# Antibody Fv substitutions against a Caudoviricetes glutaredoxin domain-containing protein

The target is a glutaredoxin domain-containing protein from Caudoviricetes.

Target sequence: MVKVYSKYNCKNCKQVKRLLKFSEIDYVEINVEDNEEAFKYVKEELGFSNLPVIVAQDVEPFEFNSIKVNEFVKSHAHG

Starting template, numbered sequentially along each chain: VH: QVQLVQSGAEVKKPGASVKVSCKASGYSTDPDYIHWVRQAPGQGLEWMGYIHVENGYPKYNEKFRGKATMTSDTSASTAYMELSSLRSDDTAVYYCARLNVFYLSLDYWGQGTTVTVSS VL: DIVMTQSPSTLSASVGDRVTITCKASQDIDNYLAWYQQKPGKAPKLLISDASDLDSGVPSRFSGSGSGTEFTLTISSLQPDDFATYFCQQVFSLPRTFGQGTKLEIK

A model of the two together, with the target as the first chain:
């Protein structure tokens, strides 16, 4: 299960979600502005402030970084 | 800087096949999607499909299924497109182009390969 | 398939003119639209992504706008280098589709 933590009016969030959809990578979006527990998880437990944050079982959670996003998609894209 | 260099022009007879290559050079950690676009003489642009170079998975515009076969050689950073059973209306310039994975637009284009099919 | 319809098919204009090219989509494509410029004998060149985001190195006299089904490419003051054919492309769904092109000619 891939989780994408997002916020409103977030260009990088839109671009990452678009890339995941194009690459046929299923994900669940969690908007941290609508979910206090998700906000605390991202900020306090993970220590991240740059959205989107990607959480998946087979990788370390990461905040937005275009290199890490591309590497994640490359390793998870279906043929 | 990313560069796409395509194989040279081809002249073929009807019924033959042709294989066009598209070699990428330059550093990139992006997923390596190469799209193929054709342009018949005096006409617009027509999307044919793409291939994910590293995993070899193609997606075709249904219009070209059976006509075009897209493959890749990951170790050579090269995408290929083979056109089979050539007809005169396959005469066109064939472009490869790299996908910008965040915009889904085509940000780098090969120089084009002219394929001429005549009897 | 999403049909992209450009207008006009041909446009005659003079250096210094402001020109607008329109692209219409047969369904809502959000802002998932790119614009390309192509000169004779050359590959297309990306101008604009996401309807309005200029690609690196594209002159600021180019601008794009629109969302949903109607989009425009505007050149605020034509330069000699701008006479070319312009294509829009939707990137909302597969198959990708281009508009039929708008040829911008010197008057």
């Amino acid at each position: 299960m891939v989780k994408v933590y997002s916020k409103y009016n977030c260009k990088n969030c839109k671009q990452v979600k678009r890339l995941l959809k194009f690459s046929e990578i299923d994900y669940v979006e969690i908007n941290v502005e609508d979910n206090e527990e998700a906000f605390k998880y991202v900020k306090e437990e993970l220590g991240f402030s740059n959205l989107p944050v990607i959480v998946a079982q087979d990788v370390e959670p990461f905040e937005f970084n275009s290199i890490k996003v591309n590497e994640f998609v490359k390793s998870h894209a279906h043929g | 800087q990313v560069q796409l260099v395509q194989s040279g022009a081809e002249v073929k007879k009807p019924g033959a096949s042709v294989k066009v290559s598209c070699k990428a050079s330059g550093y990139s950690t992006d997923p390596d999607y190469i799209h193929w676009v054709r342009q018949a003489p005096g006409q617009g642009l027509e999307w044919m499909g793409y291939i994910h170079v590293e995993n070899g998975y193609p997606k075709y515009n249904e219009k070209f299924r059976g006509k075009a076969t897209m493959t890749s050689d990951t170790s050579a950073s090269t995408a290929y497109m083979e056109l089979s059973s050539l007809r005169s209306d396959d005469t066109a310039v064939y472009y490869c182009a790299r996908l910008n994975v965040f915009y889904l637009s085509l940000d780098y284009w090969g120089q084009g390969t002219t394929v001429t099919v005549s009897s | 398939d999403i049909v992209m319809t450009q207008s006009p098919s041909t446009l005659s204009a003079s250096v210094g003119d402001r020109v607008t090219i329109t692209c219409k989509a047969s369904q809502d494509i959000d802002n998932y639209l790119a614009w390309y410029q192509q000169k004779p004998g050359k590959a297309p060149k990306l101008l604009i992504s996401d309807a309005s985001d200029l690609d690196s190195g594209v002159p600021s006299r180019f601008s794009g706008s629109g969302s949903g089904t109607e989009f425009t490419l505007t050149i605020s003051s034509l330069q000699p280098d701008d006479f070319a054919t312009y294509f829009c492309q939707q990137v909302f769904s597969l198959p990708r589709t281009f508009g039929q092109g708008t040829k911008l000619e010197i008057k």

Nothing here is measured in the laboratory: all structures and effects on binding are computed predictions.

## Round 1: VL R96W

Q: VL R96, in CDR-L3, only grazes target F22. What happens with tryptophan in its place?

A: The substitution is predicted to be severely damaging, and the template stays. No reliable binding pose emerges. So slight a contact does not explain the loss; the arginine may support neighboring loops, or the indole may not fit.

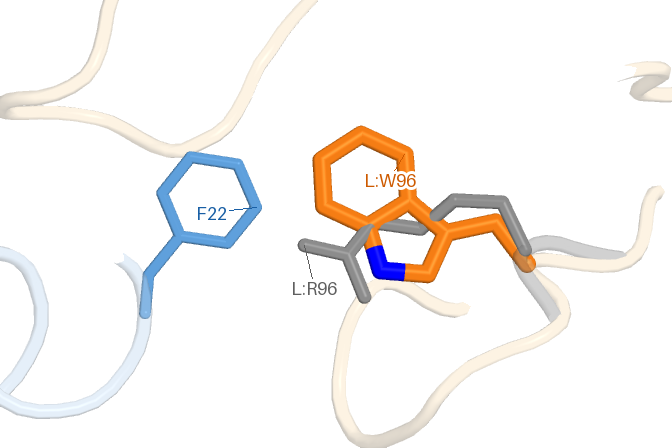
VL R96W is overlaid on the template's pose near target F22, with the old side chain gray, the new one orange and the target blue. Here and below, any dashes link polar atoms that lie close in one sampled model; some don't hold up in repeat predictions, and the text doesn't count them.

## Round 2: VH L106F and VL R96W

Q: VH L106, in CDR-H3, has no lasting target contact. How does phenylalanine there combine with VL R96W, beside target F22?

A: The pair is expected to reduce affinity sharply and is dropped. The Fv again cannot be placed with confidence. VL R96W is unfavorable alone, so this shows only that VH L106F does not rescue it.

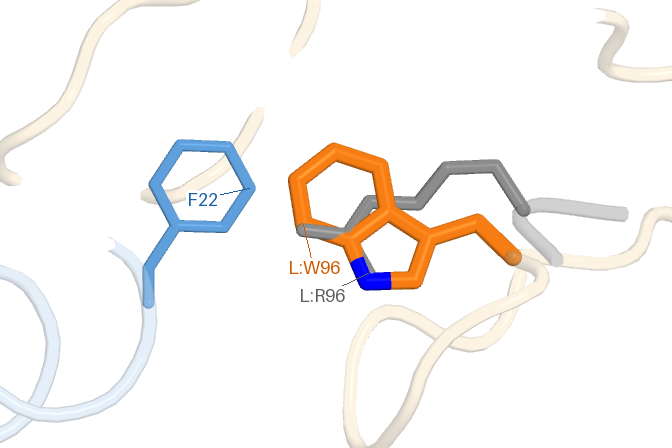
VL R96W is shown with target F22.

## Round 3: VH N55L and VL N31F

Q: VH N55, in CDR-H2, hydrogen-bonds to the backbone of target H78, and VL N31, in CDR-L1, to target K14. What if both become hydrophobic?

A: This is predicted to destabilize the complex greatly, so the template holds. The binding geometry becomes uncertain. Neither new side chain can form hydrogen bonds, a plausible cause, though the two effects cannot be separated.

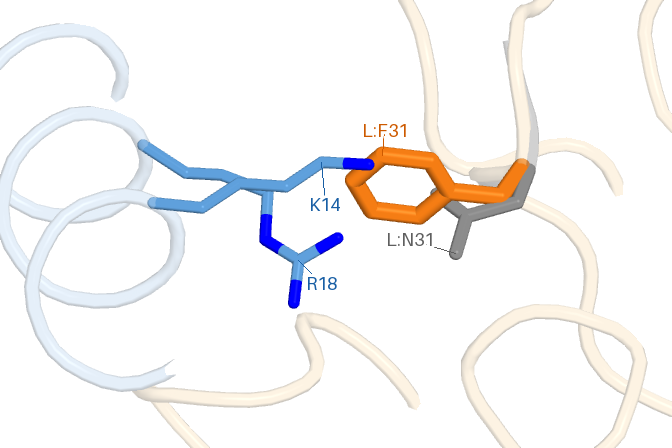
VL N31F is overlaid on the template's pose near target K14 and R18.

## Round 4: VH E54D and VL Y32Q

Q: VH E54, in CDR-H2, lies against target K74 and forms a salt bridge with it. VL Y32, in CDR-L1, rests on target K14 and R18. How do aspartate and glutamine compare?

A: Together they are expected to reduce affinity, and neither is kept. VH D54 retains the salt bridge but loses the packing, while VL Q32 touches only target R18. The smaller side chains probably give up contact surface without adding a new attraction.

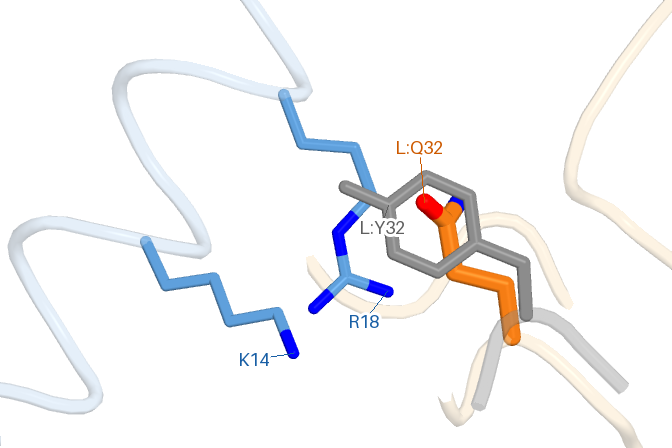
VL Y32Q is shown with target K14 and R18.

## Round 5: VH D30R and VL R96V

Q: VH D30, in CDR-H1, touches and hydrogen-bonds to target N70, while VL R96 brushes target F22. What follows from reversing the first charge and removing the second?

A: A steep reduction in affinity is expected, leaving the template unchanged. No dependable pose is found. Arginine cannot replace aspartate as a hydrogen-bond acceptor, but losing VL R96 could also account for the result.

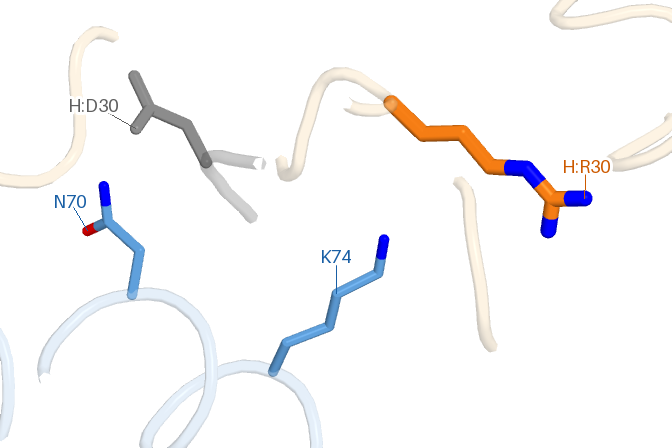
VH D30R is overlaid on the template's pose near target N70 and K74.

## Round 6: VH Y57N and VL R96G

Q: VH Y57, in CDR-H2, leans on target G79, and VL R96 sits at the edge of target F22. What do smaller residues do here?

A: They are predicted to be highly damaging and are set aside. The model settles on no clear arrangement. Variants with large, medium and minimal replacements of VL R96 all fare badly, suggesting that arginine itself matters, although only tryptophan is tested alone.

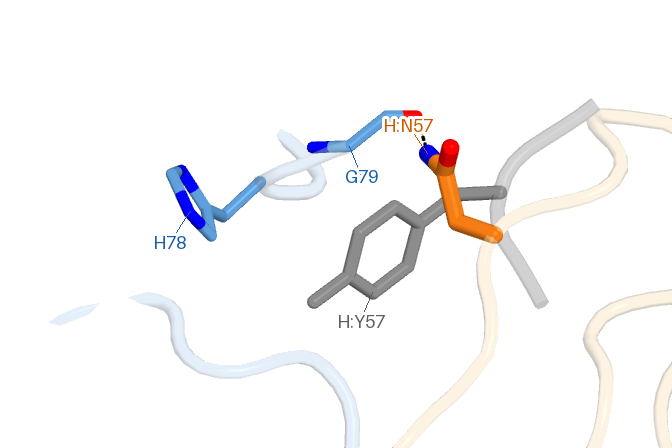
VH Y57N is shown with target H78 and G79.

## Round 7: VH D30Y and VH L99W

Q: VH D30 hydrogen-bonds to target N70, and VH L99, in CDR-H3, meets target F22. How do two large aromatics fare?

A: The pair is predicted to destabilize the complex severely, and the template remains. With no trustworthy pose, the cause is conjecture: tryptophan may crowd target F22, or tyrosine may disrupt the bond to target N70.

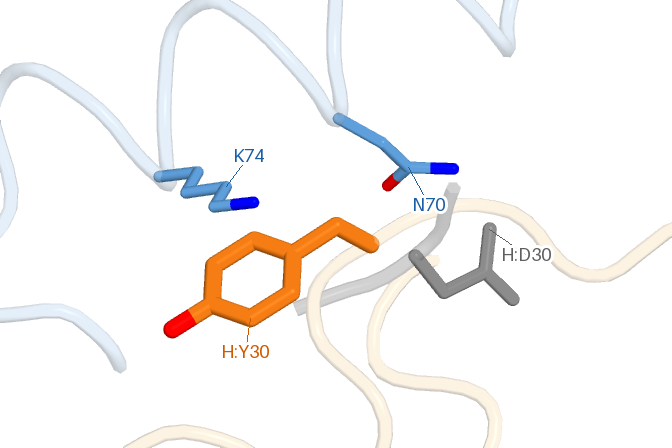
VH D30Y is shown with target N70 and K74.

## Round 8: VH Y103S

Q: VH Y103, in CDR-H3, makes only glancing contact with target K11, Q15 and R18. What is the effect of serine?

A: This substitution alone is expected to reduce affinity greatly and is not kept. The Fv loses its well-defined placement. The light contacts offer little explanation, but the ring may help hold CDR-H3 in shape.

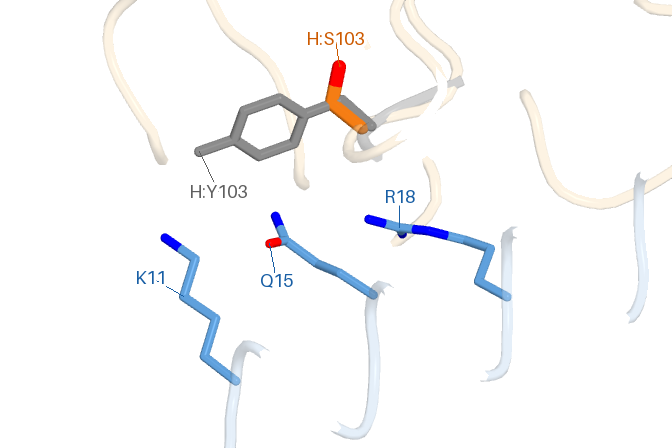
VH Y103S is overlaid on the template's pose near target K11, Q15 and R18.

## Round 9: VH P31Q and VH Y33N

Q: In CDR-H1, VH P31 sits against target N70 and K74, and VH Y33 against target F22. What if both rings give way to amides?

A: The change is predicted to be very damaging, so the template stands. No convincing pose remains. Proline probably restrains the loop while tyrosine covers the hydrophobic target F22, and either loss could be responsible.

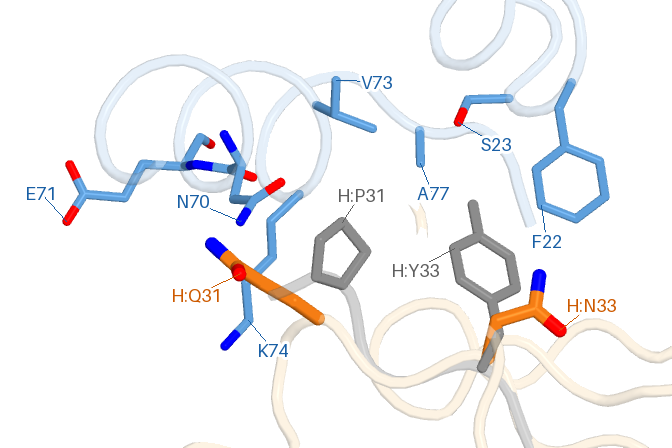
VH P31Q and Y33N are overlaid on the template's pose near target residues including F22, N70 and K74.

## Round 10: VH D30H and VL D53Y

Q: VH D30 hydrogen-bonds to target N70, and VL D53, in CDR-L2, forms a salt bridge with target K11. What comes of histidine and tyrosine at these positions?

A: Strong destabilization of the complex is predicted, and both are discarded. New contacts cannot be assigned reliably. Removing two acids plausibly weakens attraction to a target surface rich in basic residues.

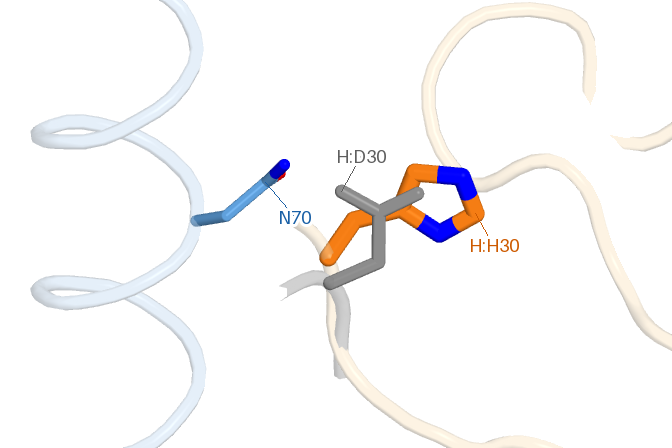
VH D30H is overlaid on the template's pose near target N70.

## Round 11: VH P58A and VL Y32E

Q: VH P58, in CDR-H2, makes no persistent target contact, while VL Y32 rests on target K14 and R18. How do alanine and glutamate perform?

A: The pair is expected to enhance affinity and enters the template. VL E32 keeps the packing against target R18 and adds a salt bridge to it, though contact with target K14 goes. The neutral glutamine of round 4 makes no such bridge, which points to charge as the useful feature. VH A58 still has no regular contact but could contribute through loop shape.

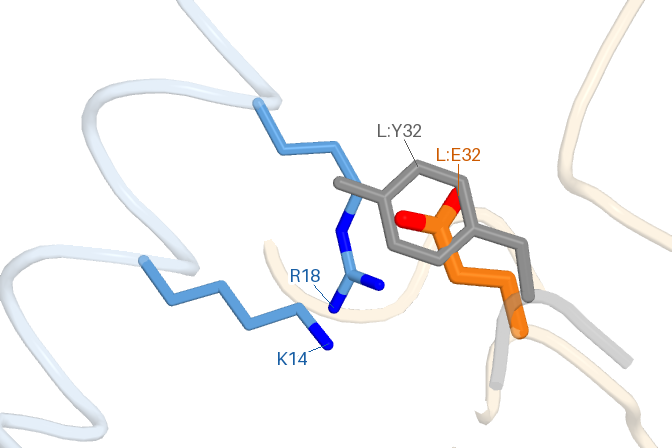
VL Y32E is shown with target K14 and R18.

## Round 12: VH F102K

Q: VH F102, in CDR-H3, contacts target Q15, S66, V69 and N70, and makes a backbone hydrogen bond to target R18. What does lysine do here?

A: It is predicted to be highly advantageous and is carried forward. VH K102 keeps only the Q15 contact and the backbone bond. Elsewhere, VH Y33 and Y50 now press against target H78, with VH Y33 also hydrogen-bonding to it. Lost are the VH E54 salt bridge to target K74, the VH Y57 contact with target G79, and a VH Y103 hydrogen bond to target K11.

Lysine forms no salt bridge, so its own contacts do not explain the gain. Replacing a rigid ring with a flexible chain may let the Fv settle more closely around target H78.

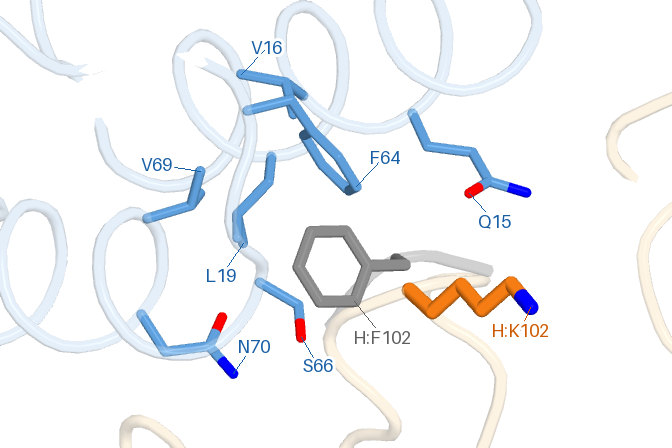
VH F102K is shown with target residues including Q15, S66, V69 and N70.

## Round 13: VH Y103R and VL D53S

Q: VH Y103 now skims target Q15 and R18, and VL D53 pairs with target K11. What results from arginine and serine?

A: Affinity is expected to be much reduced, so the round 12 template stays. The pose is unresolved. Adding a positive charge and deleting a negative one probably suits this basic patch poorly, and round 8 suggests that losing the tyrosine could be enough.

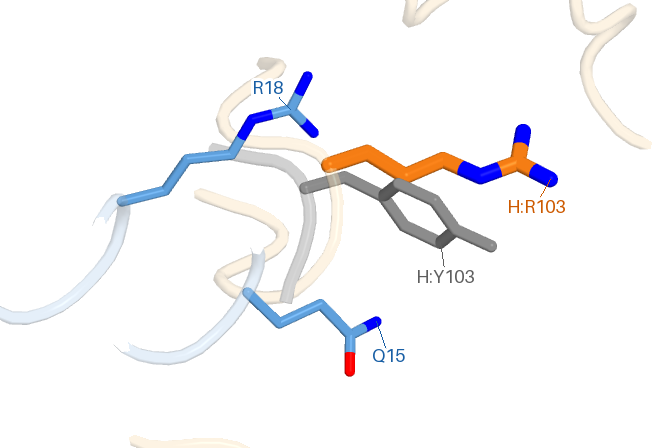
VH Y103R is shown with target Q15 and R18.

## Round 14: VH Y33M and VH K102L

Q: VH Y33 lies against target F22 and H78 and hydrogen-bonds to target S23 and H78. VH K102 touches target Q15 and makes a backbone bond to target R18. What if they become methionine and leucine?

A: This is predicted to destabilize the complex strongly, and the template is retained. VH L102 preserves lysine's contacts, but VH M33 keeps only target F22. VH T29, P31 and Y50 also lose contacts with target K74, V73 and H78, respectively. A restored VH E54 salt bridge and new packing of VL L94 and R96 against target F22 do not compensate. Losing tyrosine's ring and hydroxyl is the likelier cause, although the missing lysine charge may matter too.

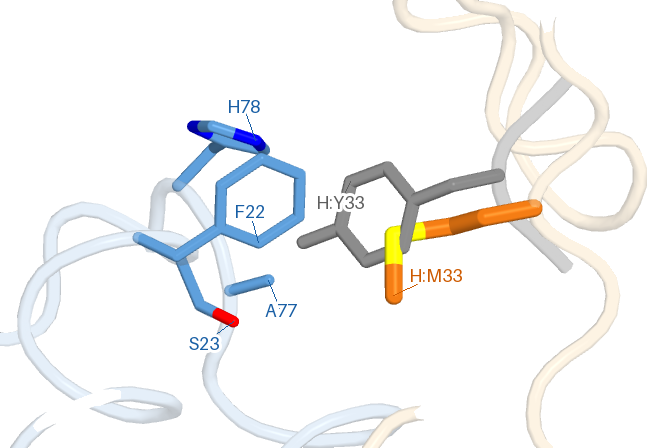
VH Y33M is shown with target F22, S23, A77 and H78.

## Round 15: VH H52F and VH D107A

Q: VH H52, in CDR-H2, touches target H78, while VH D107, in CDR-H3, has no sustained target contact. What do phenylalanine and alanine bring?

A: They are predicted to stabilize the complex, and both join the template. VH F52 keeps target H78 and also reaches target A77, whose methyl group plausibly suits the less polar ring. VH A107 gains no contact, but an indirect contribution cannot be excluded.

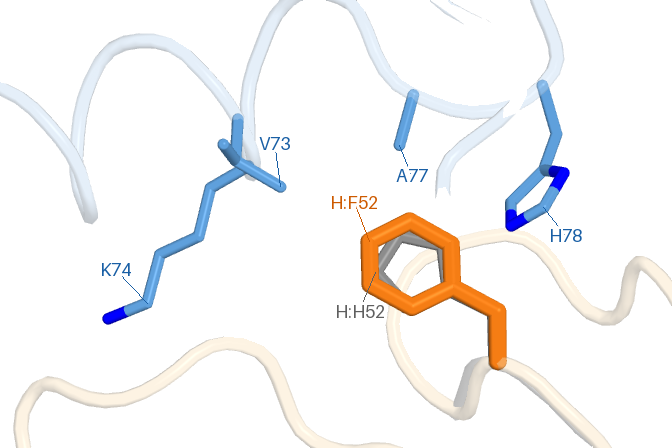
VH H52F is shown with target V73, K74, A77 and H78.

## VH H52F, P58A, F102K and D107A with VL Y32E

The round 15 template is the best design overall, and its substitutions together are expected to enhance affinity greatly over the start.

Final sequence: VH: QVQLVQSGAEVKKPGASVKVSCKASGYSTDPDYIHWVRQAPGQGLEWMGYIFVENGYAKYNEKFRGKATMTSDTSASTAYMELSSLRSDDTAVYYCARLNVKYLSLAYWGQGTTVTVSS VL: DIVMTQSPSTLSASVGDRVTITCKASQDIDNELAWYQQKPGKAPKLLISDASDLDSGVPSRFSGSGSGTEFTLTISSLQPDDFATYFCQQVFSLPRTFGQGTKLEIK

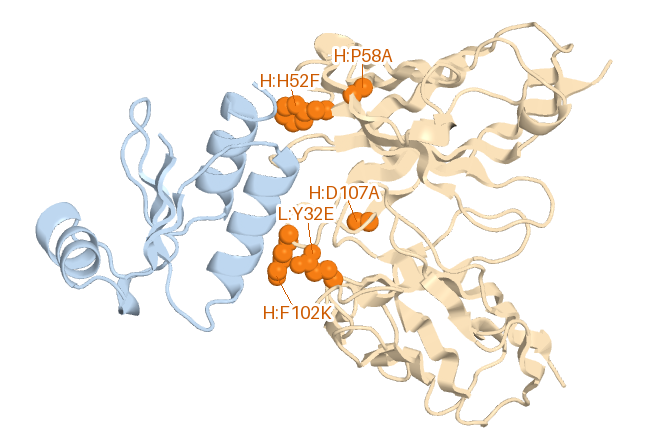
The whole final complex shows the target in pale blue and the binder in pale orange, with side chains that differ from the start as orange spheres.

## What this target wants from a binder

The predictions favor acidic and polar VL residues facing the target's basic patch: VL D30 and N31 at target K14, and VL E32 and D50 at target R18. Beside them, they favor aliphatic VH L99, V101 and L104 over target L19 and F22, and lysine rather than phenylalanine at VH 102.

Around target F22, A77 and H78, the preferred side chains are aromatic: VH Y33, Y50, F52 and Y57, with VH Y33 also supplying hydrogen bonds. VH T29, D30 and P31 hold the target helix at N70, V73 and K74, while VH K59 pairs with target E24.

The predictions disfavor replacing VH Y103 or VL R96, despite their slight contacts. On the less certain evidence of paired substitutions, they also argue against removing the acids at VH D30 and VL D53, making hydrogen-bonding asparagines hydrophobic, enlarging VH L99, or giving up VH Y33.